The target is a CAP domain-containing protein from Mycolicibacterium.

Target sequence: MFVVPAAADAAPEVAQAVSAAREGASCGPLKYNPAVEHAADIVNRSTFTFLSHTSENVPIDEPHPVAVTRDLGIDADKVMSLQGAGQDEGKAIKGLLIQGRDAIPDCSYTDFGVSHLYESASGYHLVVAVLVGK

Starting nanobody, numbered sequentially along its chain: QVQLQESGGGLVQAGGSLRLSCAASGYTFSINVMGWYRQAPGKEREFVAAIRSNGNTFYADSVKGRFTISRDNAKNTVYLQMNSLKPEDTAVYYCAALSLLRFARFYWGQGTQVTVSS

Folding the sequences together gives this model.
């Protein structure tokens, strides 16, 4: 039986990888946050649109993660955006984890959300994790 | 990292032509898309044209038929041939690139001025 996702949590492998990388820290786990997931998706879709050029609304600038979270009403003093790309999901996740090697175990971050998009014309998987804290 | 350098801007009369160049240096093998954006005084930056590493091209409706983007892979250089120029094409033209090596990264040039007089 196929389960149809009803929410924007369609990136379980990315979320699991970030959570696993957090296990090495002296603090508790990052809490998954659907509002932060929305921020991650906004960042990821900007890259996707720039890569694909399938829309008349090609992005003007990269979304700044602080501005995105503020516009969504997320109450955070610290925001980090981590991005991975590769021609399979595992490589994209590896890139994200390498970029986030210092941020993911940083105890000042408490919540996170992720996004995964596949751009079929290039064959690229695009993954984002946004981390927030107070 | 990637550095982008634009050249070829200048002053031209309406109906004239200019060819812009954008030379990429550094880790250029990871660049998936290069393109051009422009910003006129008092306006938001807008998309002009882009070319993917596979050669596919894209254009804003306002420049279709007048502008042609092309790429010289040996030189890591992208060109914008601008024909039938109009005063409304006056802007600073910025080269942009998207690199997808291990993670997505955008690069921007410093811009080159194009002025079209009537």
């Amino acid at each position: 039986m196929f389960v149809v996702p009803a929410a924007a949590d369609a990136a379980p492998e990315v979320a699991q990888a970030v959570s696993a990388a957090r296990e090495g820290a002296s603090c508790g786990p990052l809490k998954y946050n659907p509002a932060v997931e929305h921020a991650a998706d906004i960042v990821n879709r900007s890259t996707f649109t720039f890569l694909s050029h399938t829309s008349e609304n090609v992005p003007i600038d990269e979304p700044h993660p602080v501005a995105v979270t503020r516009d969504l009403g997320i109450d955070a003093d610290k925001v980090m955006s981590l991005q991975g790309a590769g021609q399979d999901e595992g490589k994209a996740i590896k890139g994200l984890l390498i970029q986030g090697r210092d941020a993911i175990p940083d105890c000042s971050y408490t919540d996170f959300g992720v996004s995964h998009l596949y751009e079929s014309a290039s064959g690229y998987h695009l993954v984002v994790a946004v981390l927030v804290g107070k | 990292q990637v550095q982008l350098q634009e050249s070829g801007g200048g002053l031209v009369q309406a109906g004239g032509s200019l060819r812009l160049s954008c030379a990429a240096s550094g880790y250029t093998f990871s660049i998936n898309v290069m393109g051009w954006y422009r910003q006129a005084p008092g306006k938001e930056r807008e998309f002009v044209a882009a070319i993917r590493s596979n050669g596919n091209t894209f254009y804003a409706d306002s420049v279709k038929g007048r502008f042609t983007i092309s790429r010289d892979n040996a030189k890591n250089t992208v060109y914008l041939q601008m024909n039938s120029l109009k005063p409304e094409d006056t802007a600073v033209y910025y080269c942009a690139a998207l690199s997808l090596l291990r993670f997505a990264r955008f690069y921007w040039g410093q811009g080159t001025q194009v002025t079209v007089s009537s």

All structures and binding effects described here are computed predictions, not laboratory measurements.

Does N32R, in the binder's CDR1, help or harm binding? The starting design has no reliable modelled position on the target, so Asn32 has no known partners. The prediction is that it harms. The variant cannot be placed reliably either, so contacts offer no explanation, and the starting design remains the current lead.

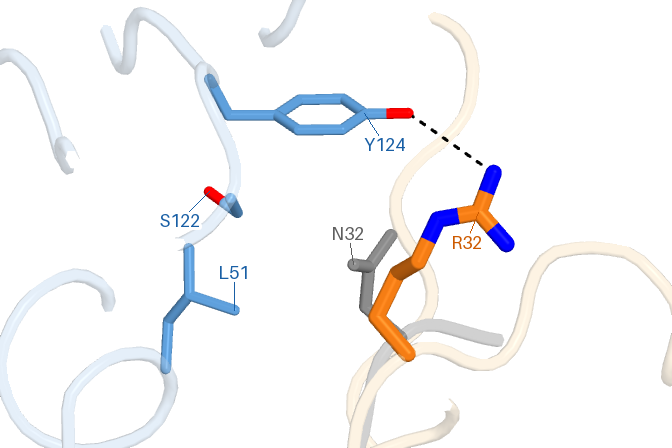
N32R near target Leu51, Ser122 and Tyr124, with the old side chain in gray, the new one in orange and target residues in blue. In every panel, a dashed line is a polar contact in that particular model; the description keeps to bonds found in a majority of the models.

Would L98F, which swaps a CDR3 leucine of unknown contacts for an aromatic ring, mature affinity? No, it erodes predicted affinity. The binding geometry is still uncertain, so the cause is unclear, and the binder keeps Leu98.

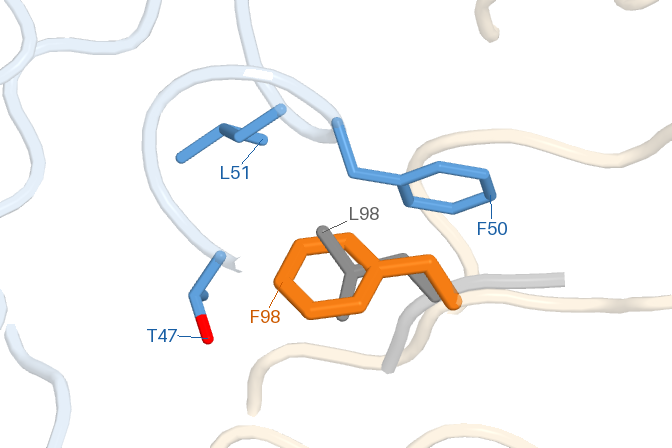
L98F beside target Thr47, Phe50 and Leu51.

Would you regret ordering A97P, at a CDR3 alanine whose partners are likewise unknown? Probably, since modelled binding gets worse. Proline restricts the backbone and may be unwelcome here, but there is no dependable complex to check that against.

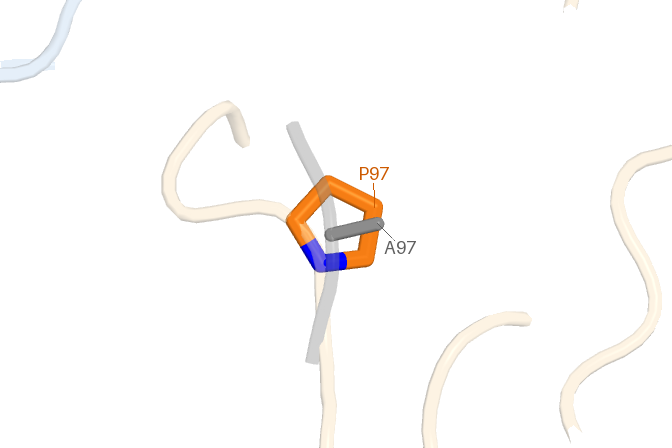
A97P, with the earlier binder overlaid on the variant's pose and no target residue close enough to draw.

Does the binder gain or lose affinity with A104P, at another CDR3 alanine with no established contacts? It is predicted to gain a great deal, and this variant becomes the current lead. The binder now adopts a well-defined position, with its Pro104 against target Thr47, Gln83 and Gly84. The proline ring plausibly holds the loop in a shape that fits while supplying a small nonpolar surface.

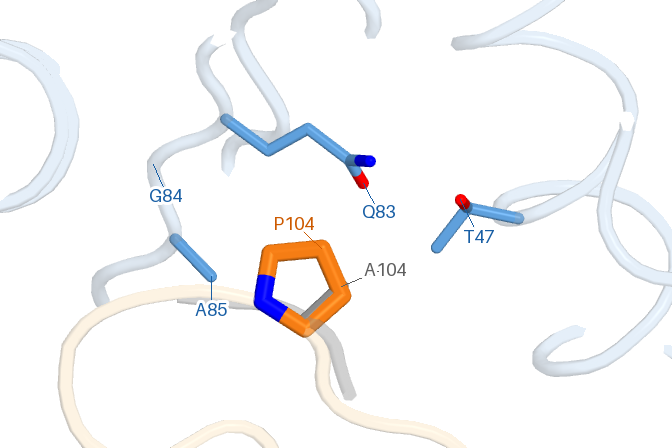
A104P with target Thr47, Gln83, Gly84 and Ala85.

What is the expected effect of F58Y, where the binder's CDR2 phenylalanine rests against target His53? Essentially none, so Phe58 stays. Tyrosine meets the same histidine, suggesting that the ring makes the contact and the hydroxyl adds little.

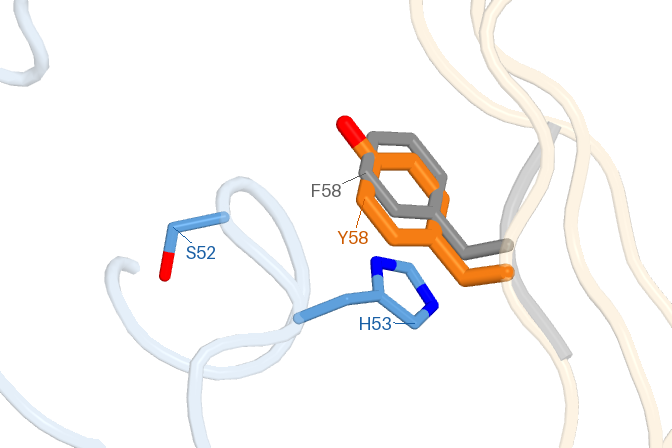
F58Y beside target Ser52 and His53.

In CDR3, the binder's Leu100 nestles among target Leu51, Ala85 and Tyr124. Does L100A help or harm? It harms predicted binding severely and is discarded. The binder no longer has a trustworthy placement, probably because alanine is too short to fill the hydrophobic patch that leucine covers.

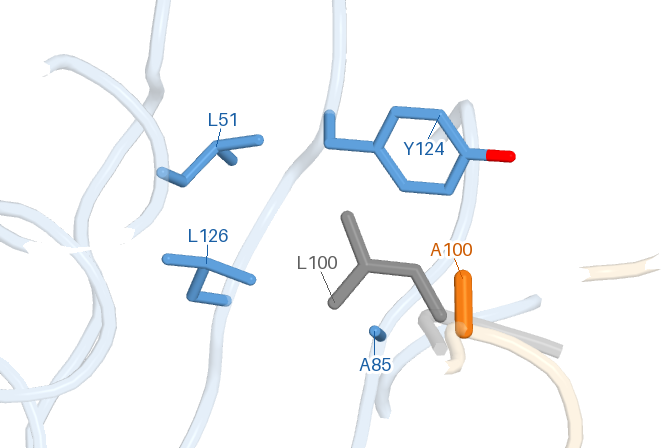
L100A overlaid on the current lead's pose, with target Leu51, Ala85, Tyr124 and Leu126.

Would L98V mature affinity, given that the binder's Leu98 now lies against target Phe50 and Leu51? No, computed affinity falls, and leucine stays. Valine touches the same residues, while the binder's Trp108 trades target Ile60 for Phe50. Since both the larger phenylalanine and the smaller valine fare worse, leucine's size and shape seem to suit this position.

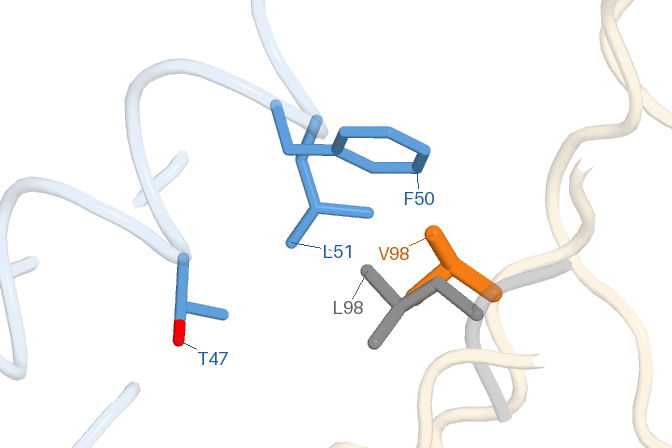
L98V with target Thr47, Phe50 and Leu51.

The binder's Arg52, in CDR2, forms a salt bridge with target Glu119 and a hydrogen bond to the backbone of target Leu51. Is R52M an order you would regret? Very probably, as predicted binding gets much worse. The variant cannot be positioned with confidence, and Arg52 is kept. Methionine is long but has neither a charge nor a side-chain hydrogen-bond donor, so the likely cause is the loss of those polar anchors.

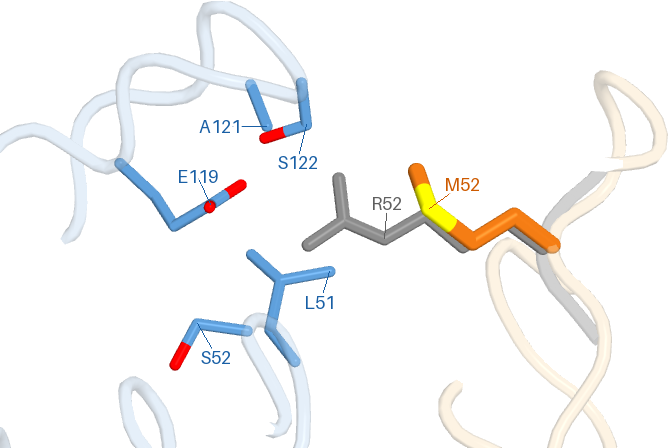
R52M overlaid on the current lead's pose, with target Leu51, Ser52, Glu119, Ala121 and Ser122.

Does R102K gain or lose affinity, at a CDR3 arginine whose backbone hydrogen-bonds to that of target Ala85? Neither: modelled affinity is conserved, and the current lead stands. Lysine keeps the bond, as one would expect of a main-chain interaction. The binder's Pro104 also reaches target Ala85, with no evident benefit.

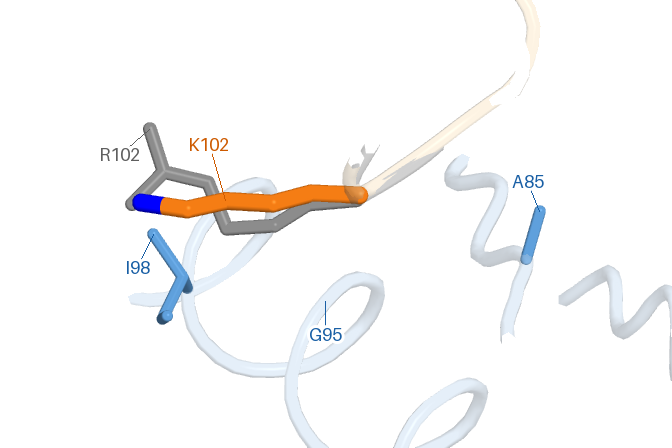
R102K near target Ala85, Gly95 and Ile98.

What should we expect of N32E, where the CDR1 asparagine only grazes target Tyr124? It is expected to enhance binding, and it joins A104P in the current lead. The binder's Glu32 sits more fully against that tyrosine, and its Arg52 gains packing with target Leu51. Length alone seems an unlikely explanation, because arginine here fared worse, albeit in the starting design. Glutamate's shape or negative charge may matter, though no salt bridge to the target appears.

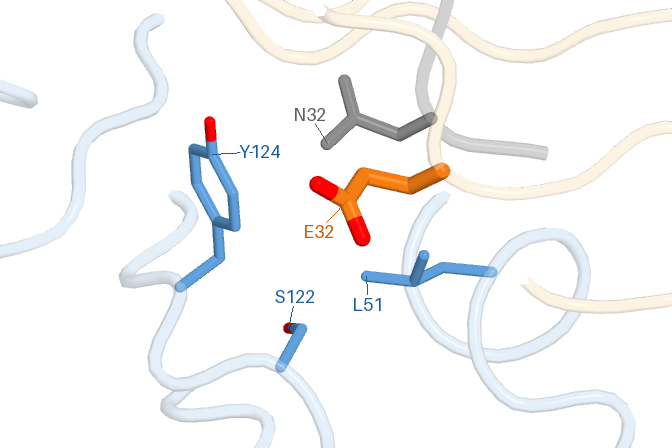
N32E with target Leu51, Ser122 and Tyr124.

With Glu32 in place and the binder's Phe58 still against target His53, does F58Y help or harm? Neither, really, according to the prediction, so it is not adopted. Tyrosine keeps the histidine contact, and the binder's Val33 picks up target Leu51. Either aromatic ring appears to serve.

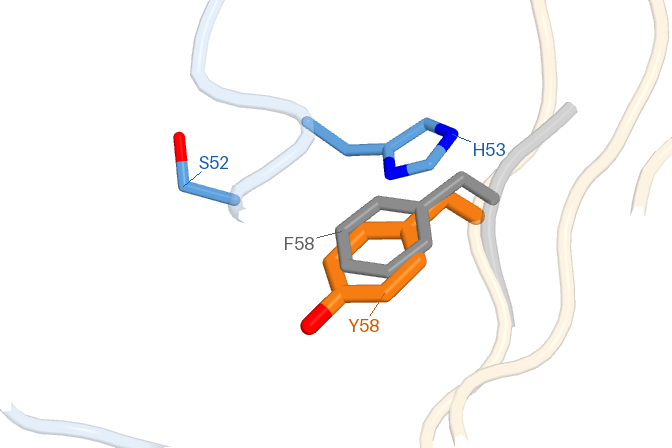
F58Y in the Glu32 binder, beside target Ser52 and His53.

The binder's Phe106, in CDR3, touches target Thr47, Phe50 and Glu62. Would F106I count as affinity maturation? No, predicted affinity stays flat, and the current lead is unchanged. Of those partners isoleucine keeps only Phe50, while the binder's Val33 loses target Phe50 and its Phe47 loses target Val58. These lost contacts apparently contribute little.

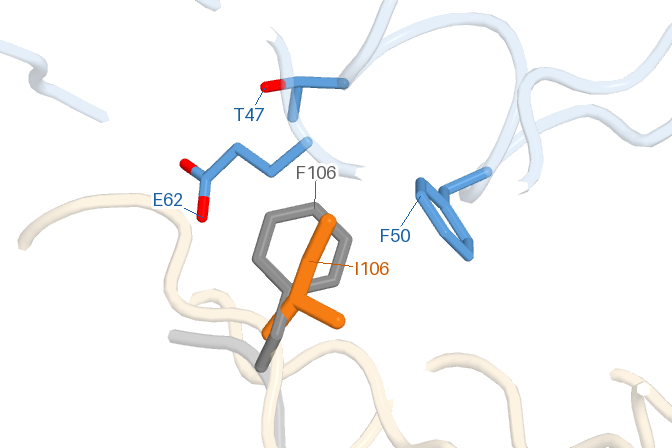
F106I with target Thr47, Phe50 and Glu62.

Would you regret R102V, given that the binder's Arg102 leans on target Gly95 and Ile98 besides bonding to the Ala85 backbone? Not really, since computed binding is unchanged, though the replacement is not carried forward. Valine retains the backbone bond and the Gly95 contact but gives up Ile98, which therefore looks dispensable.

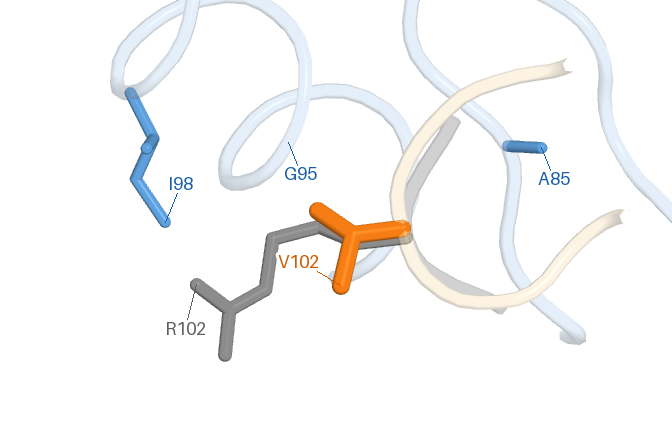
R102V near target Ala85, Gly95 and Ile98.

Is affinity gained or lost with R102E, which reverses the charge of that same arginine beside target Ala85, Gly95 and Ile98? Neither, in the model, and Arg102 remains. Glutamate keeps only the backbone bond. With positive, nonpolar and negative side chains all tolerated, this position seems to work through its main chain.

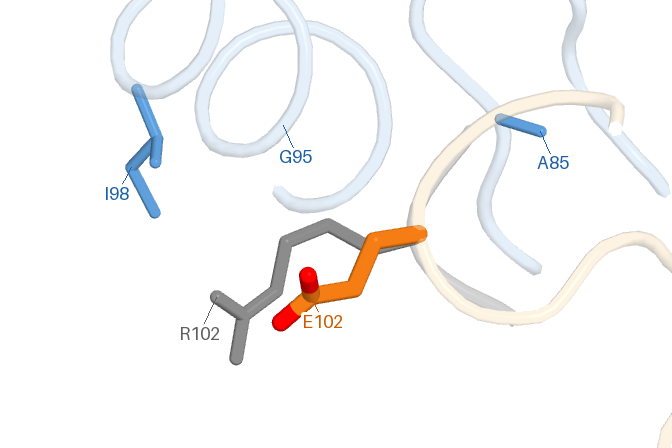
R102E near target Ala85, Gly95 and Ile98.

What is the expected effect of F106R, which puts a charged side chain where the binder's phenylalanine meets target Thr47, Phe50 and Glu62? It is expected to enhance binding greatly, and the variant becomes the current lead. Arg106 still lies against target Phe50 and Glu62, and it adds hydrogen bonds to target Ser46 and the backbone of Pro59 and Ile60. Its long stem probably preserves the packing while its guanidinium tip satisfies polar groups that neither phenylalanine nor isoleucine can.

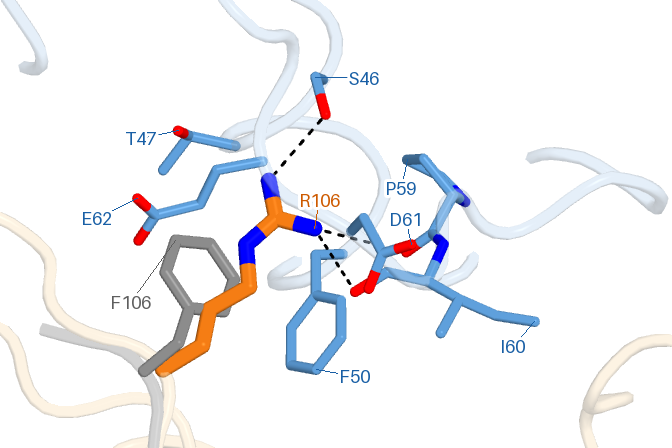
F106R among target Ser46, Thr47, Phe50, Pro59, Ile60, Asp61 and Glu62.

Does V33L help or harm, at a CDR1 valine in contact with target Phe50 and Leu51? Neither, really: predicted binding is about the same, and Val33 stays. Leucine touches target Phe50 and His53, while the binder's Leu100 loses target Leu126 and its Arg102 loses target Gly95. The extra bulk seems to redistribute contacts without improving the fit.

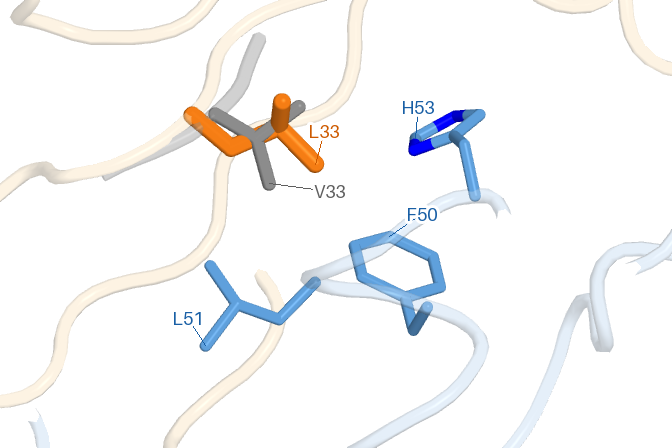
V33L beside target Phe50, Leu51 and His53.

The best design overall carries N32E, A104P and F106R, and it is predicted to bind far better than the starting nanobody, with a confidently modelled interface.

Final sequence: QVQLQESGGGLVQAGGSLRLSCAASGYTFSIEVMGWYRQAPGKEREFVAAIRSNGNTFYADSVKGRFTISRDNAKNTVYLQMNSLKPEDTAVYYCAALSLLRFPRRYWGQGTQVTVSS

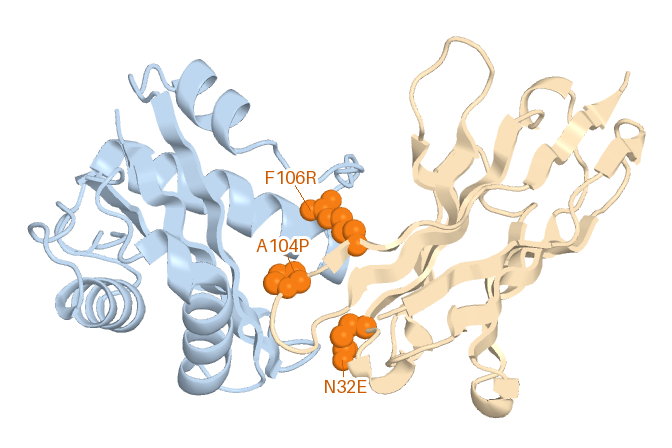
The whole final complex, with the target in pale blue, the binder in pale orange and the side chains from N32E, A104P and F106R as orange spheres.

What, then, does this target want from a binder? The predictions favor hydrophobic cover for target Phe50, Leu51 and Tyr124, supplied by the binder's Leu98 and Leu100, together with well-placed polar anchors. Those anchors are binder Arg52, which reaches target Glu119 and the Leu51 backbone, and binder Arg106, which reaches target Ser46 and the backbone of Pro59 and Ile60. They also favor proline at binder position 104, against target Thr47, Gln83 and Gly84, and glutamate at binder position 32, against target Tyr124.

Elsewhere the binder has more freedom. Position 58 accepts phenylalanine or tyrosine, position 33 accepts valine or leucine, and position 102 accepts every side chain tried, each keeping the backbone bond to target Ala85.

The predictions argue most strongly against trimming the binder's Leu100 to alanine or exchanging its Arg52 for uncharged methionine. They also disfavor valine at binder position 98 and, on the evidence of the starting design alone, phenylalanine at 98, arginine at 32 and proline at 97.